Scientist: The target is FabZ from Ehrlichia canis, a 3-hydroxyacyl-[acyl-carrier-protein] dehydratase of fatty acid synthesis. The site spans several strands and the helix and loops beside them.

The target sequence: MQFNIQEIIKMIPHSYPFLLIDKVIACTPNESTIAVKNVTFNEPFFIGHFPGNPIMPGVLIVEAMAQACMICVISNDQGQNTQDYSVYFMSIELAKFRKPVIPGDTLIIEVNVTHKRNNTCKFQCHAQVENTLVAEAQILAMIKQNEA

The starting minibinder, 82 residues long: GLRTESVVAYYDPESGDDLDEIFNEALEEYLKILKKIGFSDEELEEIKEEKEDFYEENKEDFLDPDDNYLYKTIDFRVPYNN

Computed backbone of the complex, before any changes:
């Protein structure tokens, strides 16, 4: 399944400027998601990070991974968001940052479910720019679905 | 207000830092924050166990000095409710 920005806005609670994922190019619910983030100079986080030397903060790369993880667990086999969710990310991010991410880069973010227990979900996440690994993280997420 | 949405600890394998100590201090702080925002003792214990298990499963990879990196982090995200 694929999702454009108008579909993503309806799926997760994030909004500008904290919604980082521009589109989803592949999603298999509860298995994997591949998402795209275009990194542009106009983004608000470049104001302070760093003057004259714009570098995307590592914590925001992990946030983009977490947004892809959320899409992965809340979508159904019809690509529809369930309206009844509460998301608790208990992020254990054993994160590694291998190369700086700068304006003009396109992040290809792949998140894969590695374990699922009760209402928790473990992910292995990778981010690439031009087929080069720039960051990786392991994310532990908690999803609480509220009954309608 | 002005608090971050995460408990973040930076780790450099070449520094000689005690990663277990860094992890445990970050986890303790995280659990205190979750308690303040309304997590039950049962929920906190489940979260603690999941994070300890995940850490033990992955700490050897995290300690690997031959790994090509700029820096490594532990980042415990405070959940938001929407």

Colleague: The structures are modelled rather than measured, so every effect on binding is a prediction too.

Scientist: What does K51F do, in the binder's second helix?

Colleague: It is expected to enhance affinity greatly, and becomes the current lead. The lysine rests against target I92, while phenylalanine also reaches M90, S91, L140 and M142. This largely hydrophobic patch probably suits a ring better than a charged side chain. Elsewhere, binder F23 now meets target I92, though binder Y80 loses target H14.

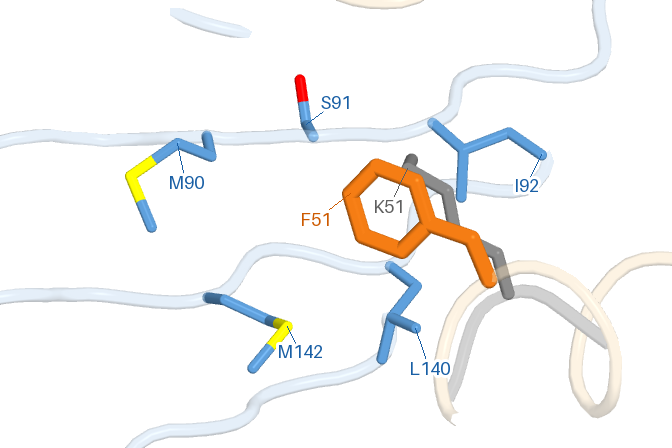
K51F, with the old side chain gray, the new one orange, and target M90, S91, I92, L140 and M142 blue. The close-ups each come from a single predicted structure, whose polar contacts are dashed; the text counts only contacts that most of the models share.

Scientist: And F23I, in the first helix?

Colleague: That mutant is far less likely to bind, by the model, so F23 stays. The ring lies against target I92, and with isoleucine the binder cannot be placed reliably. Perhaps the shorter, branched side chain leaves a gap in the interface or the binder's own core.

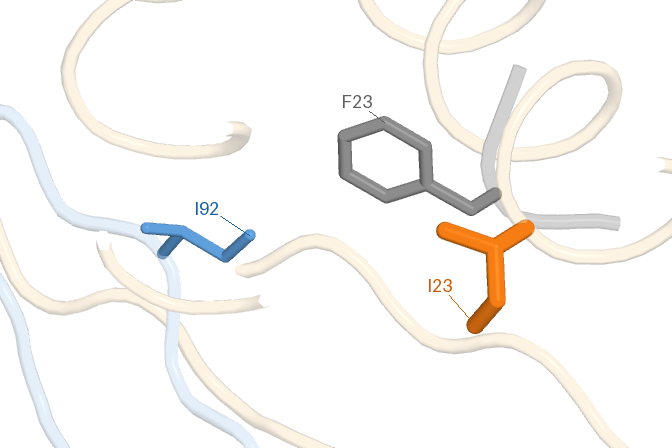
F23I, overlaid on the earlier design's pose, with target I92.

Scientist: What about E46D, in the second helix?

Colleague: Predicted affinity is about the same, and E46 is kept. The shorter aspartate loses steady contact with target M142, while binder Y80 regains target H14. The lost contact may be minor, or offset.

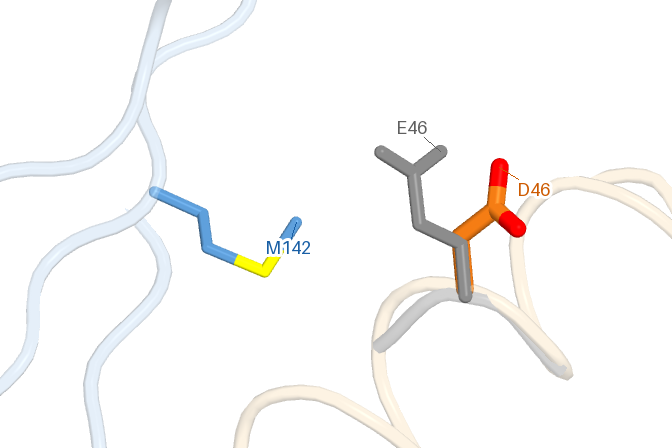
E46D beside target M142.

Scientist: Suppose we take Y30H/L70F, in the first helix and second strand.

Colleague: The modelled interaction gets much weaker, and neither replacement is kept. Binder Y30 only grazes target M90 and S91. Binder L70 pairs its backbone with target F97 and lies along R98, K99 and P100. The mutant has no dependable bound arrangement, so contacts cannot say which replacement is responsible.

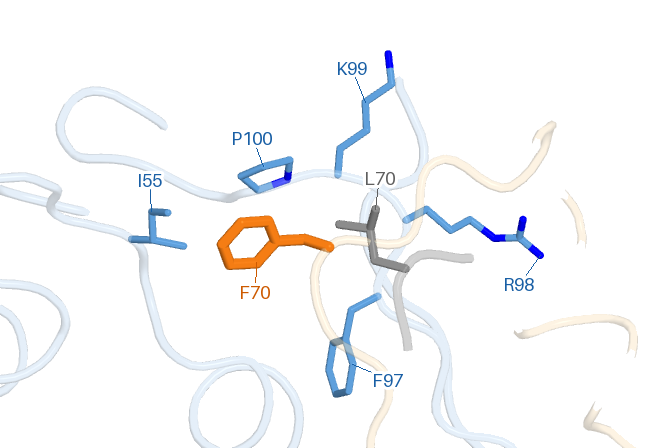
L70F with target I55, F97, R98, K99 and P100.

Scientist: How does N58R fare, in the second helix?

Colleague: Expected affinity hardly moves, so the current lead stands. Arginine keeps the asparagine's contact with target L94 and adds Q138, but brings its positive charge near target K122. Packing and repulsion may cancel.

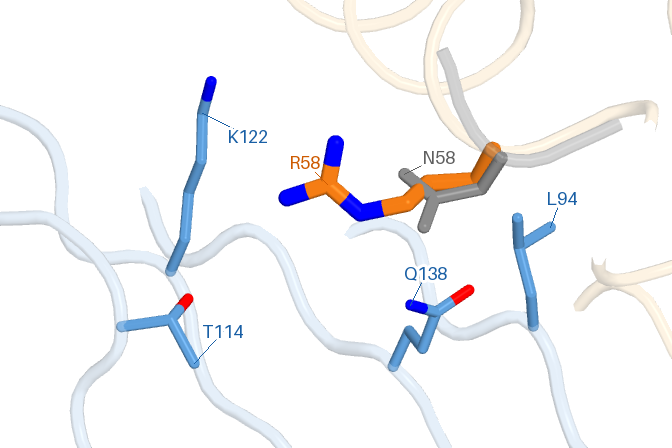
N58R with target L94, T114, K122 and Q138.

Scientist: And the loop replacement D67E?

Colleague: The modelled interaction is essentially unchanged, and D67 stays. Either acid forms a salt bridge with target K96, so extra length seems to add nothing.

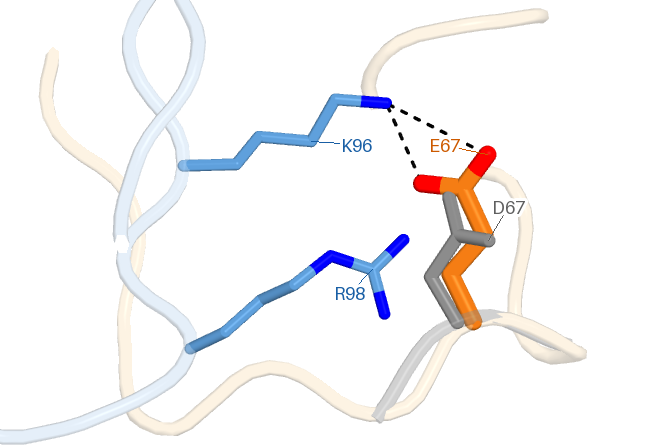
D67E near target K96 and R98.

Scientist: What happens with T73M, in the second strand?

Colleague: This mutant is more likely to bind, by the model, and becomes the current lead. Both residues make a backbone hydrogen bond with target A95 and touch F97, but methionine also reaches V59 and V62 on the target's helix. Its long, flexible, nonpolar side chain probably fills space that threonine cannot.

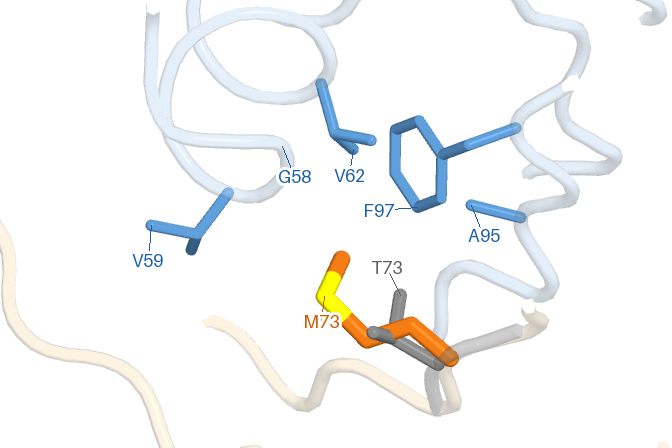
T73M among target G58, V59, V62, A95 and F97.

Scientist: What of N68D, in the loop before that strand?

Colleague: No real change in affinity is predicted, and it is not carried forward. Both residues merely brush target R98, apparently too lightly for a negative charge to help.

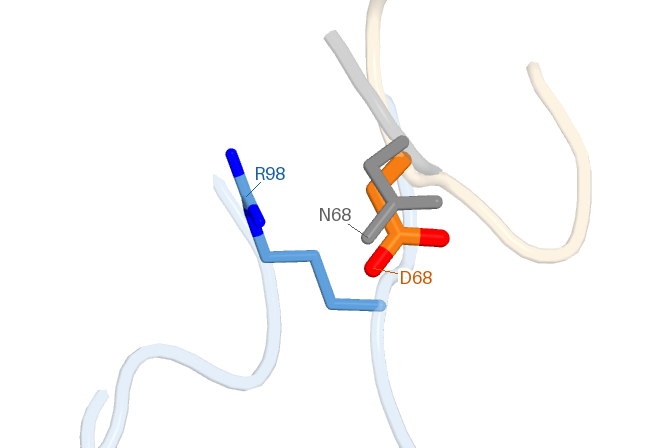
N68D beside target R98.

Scientist: And its loop neighbour, Y69W?

Colleague: Binding is about as likely as before, by the model, so Y69 remains. Both rings lie against target K96, F97, R98 and E136. Tryptophan adds target L133 but gives up the hydrogen bond to E136, plausibly an even trade.

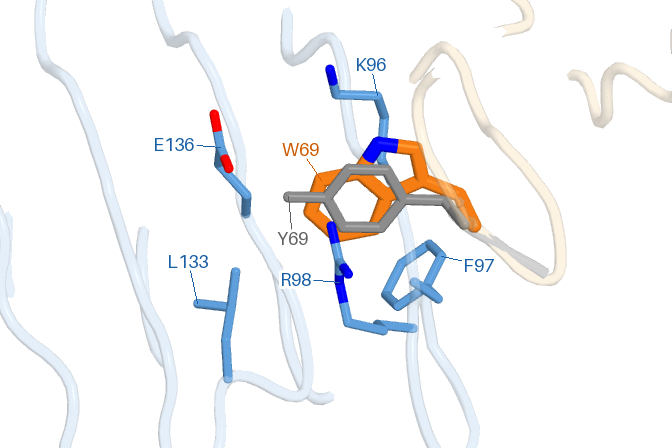
Y69W with target K96, F97, R98, L133 and E136.

Scientist: What does F51I/R77S do, across the second helix and second strand?

Colleague: The modelled interaction stays about level, and the pair is not adopted. Isoleucine retains only target I92 and M142 from the ring's patch. Serine loses the arginine's salt bridges to target E63 and E93, but keeps the backbone pairing with S91 and adds a hydrogen bond to it. New contacts, including binder L34 with target M90 and binder I37 with target Y88, may compensate.

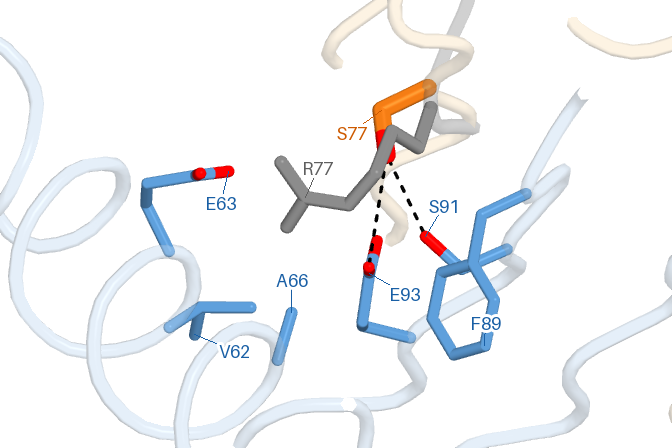
R77S with target V62, E63, A66, F89, S91 and E93.

Scientist: And F51W/F76Y, in the same helix and strand?

Colleague: Together they are expected to reduce affinity sharply, so both are dropped. Tryptophan holds target S91, I92 and L140 but loses M90 and M142, and binder E46 and E50 also come off target M142. Tyrosine touches target I92 just as binder F76 does. The bulkier tryptophan may displace the helix, or the tyrosine hydroxyl may be costly to bury; this mutant cannot separate the two.

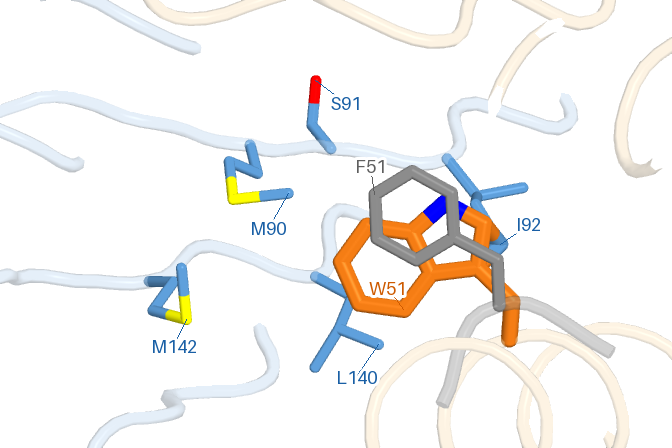
F51W with target M90, S91, I92, L140 and M142.

Scientist: How about E46V, in the second helix?

Colleague: Predicted affinity holds steady, and E46 stays. Valine only skims target M142, where glutamate rests against it. As with aspartate, loosening that contact seems to cost little.

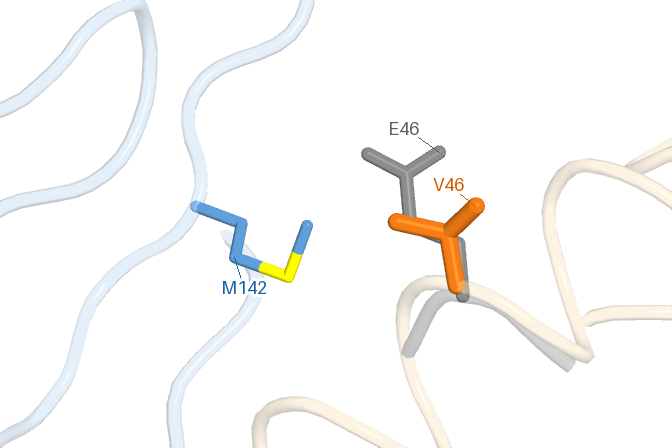
E46V beside target M142.

Scientist: What comes of I74Y/R77H, both in the second strand?

Colleague: By the model, binding becomes far less likely, and the current lead stands. Binder I74 touches target I92 and L94, whereas tyrosine keeps only L94. Histidine preserves the backbone pairing with target S91 but trades the salt bridges for a hydrogen bond to target E63. The earlier serine mutant tolerates losing those bridges, so poor fit of either new ring seems a likelier cause.

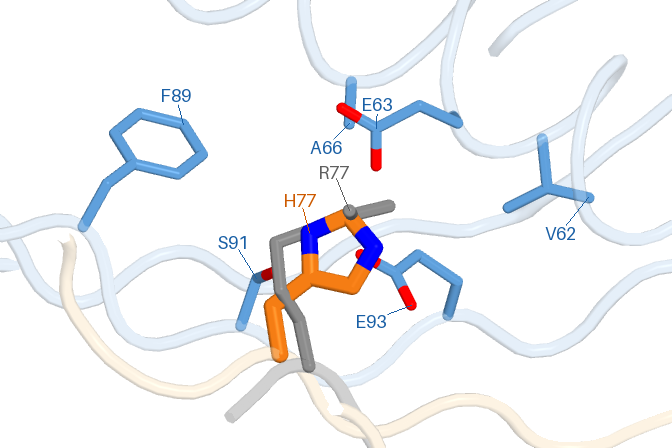
R77H with target V62, E63, A66, F89, S91 and E93.

Scientist: And N58V/D75R, in the second helix and second strand?

Colleague: The modelled interaction gets stronger, making this the current lead. Valine stays on target L94 and replaces a hydrogen bond to Q138 with packing. Binder D75 sits near the like charge of target E93. Arginine keeps the backbone pairing there, forms salt bridges with target E63 and E93, and touches V62. The charge reversal is an appealing explanation, but neither replacement is tested alone.

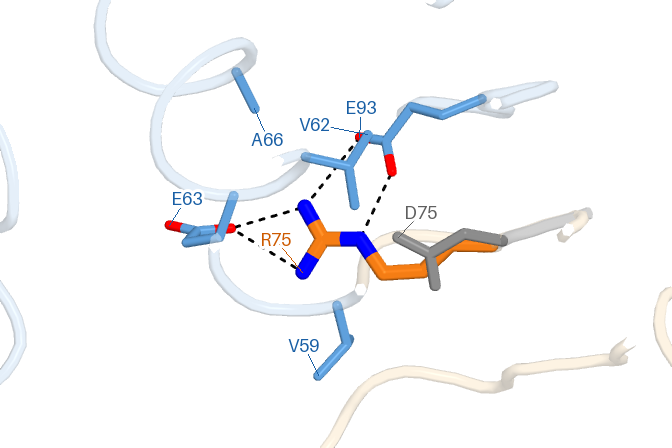
D75R with target V59, V62, E63, A66 and E93.

Scientist: With that arginine on the strand, what does R77S do alone?

Colleague: It leaves expected affinity much the same, so R77 is retained. Serine gives up the salt bridge to target E63 and hydrogen bonds to H14 and the F89 backbone. It keeps the backbone pairing with target S91 and adds hydrogen bonds to S91 and E93, which may make up the difference.

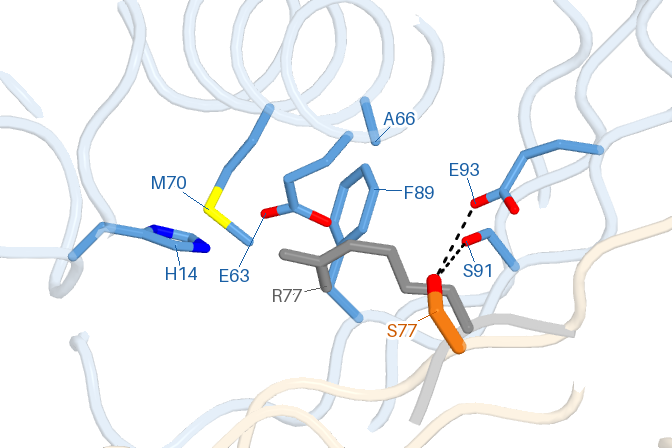
R77S with target H14, E63, A66, M70, F89, S91 and E93.

Scientist: And P65D, in the loop after the second helix?

Colleague: The model finds binding about equally likely, and P65 stays. Neither residue makes lasting contact with the target, which probably explains the indifference.

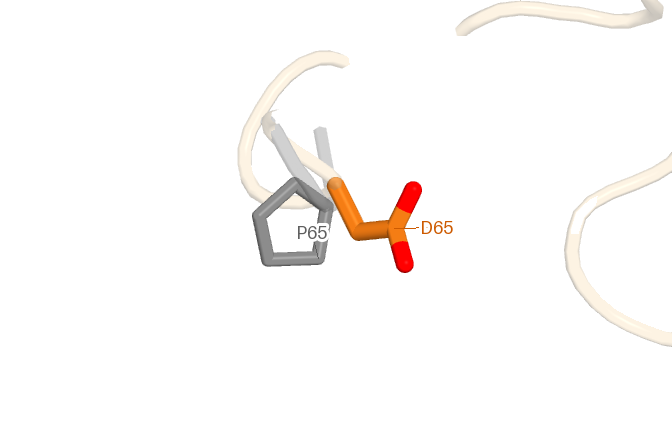
P65D, with no target residue near enough to draw.

Scientist: Which design comes out best overall?

Colleague: The one carrying K51F/N58V/T73M/D75R. It is far more likely to bind than the starting design, by the model, and its interface is predicted with confidence.

Its sequence: GLRTESVVAYYDPESGDDLDEIFNEALEEYLKILKKIGFSDEELEEIKEEFEDFYEEVKEDFLDPDDNYLYKMIRFRVPYNN

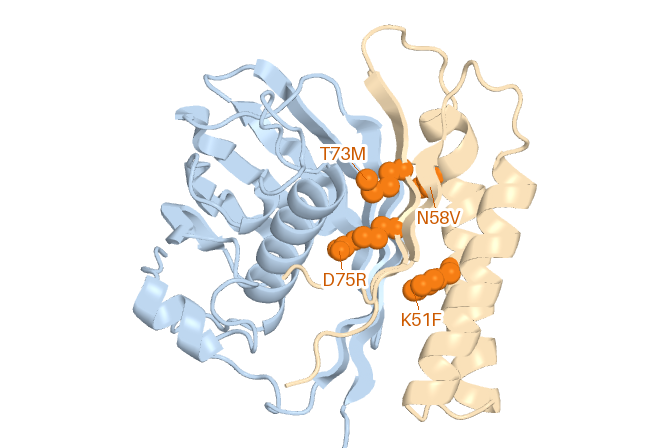
The final complex, with the target pale blue, the binder pale orange, and side chains that differ from the start as orange spheres.

Scientist: So what does this target want from a binder?

Colleague: The predictions favor a strand that pairs its backbone with target S91, E93, A95 and F97. Along it, they favor a long nonpolar side chain at binder position 73, reaching target V59 and F97. Arginine at binder position 75 suits the acidic target E63 and E93, at least alongside valine at 58. Binder position 77 accepts arginine or serine.

They also favor hydrophobic cover over target M90, I92, L94, L140 and M142. Phenylalanine in place of lysine at binder position 51 gives the largest predicted gain, with binder F23, F54, I74 and F76 sharing the cover. Isoleucine at 51 is tolerated in the company of R77S. Around this patch, binder E43, E50, E57 and D61 meet target K144, R117, K122 and K96 respectively, though no mutant tests those salt bridges.

The predictions argue against F23I and the combinations Y30H/L70F, F51W/F76Y and I74Y/R77H, which suggests that shape matters as much as hydrophobicity. The replacements tried at binder positions 46, 65, 67, 68 and 69 make little predicted difference. What the model favors is close nonpolar packing and complementary charge around the paired strand.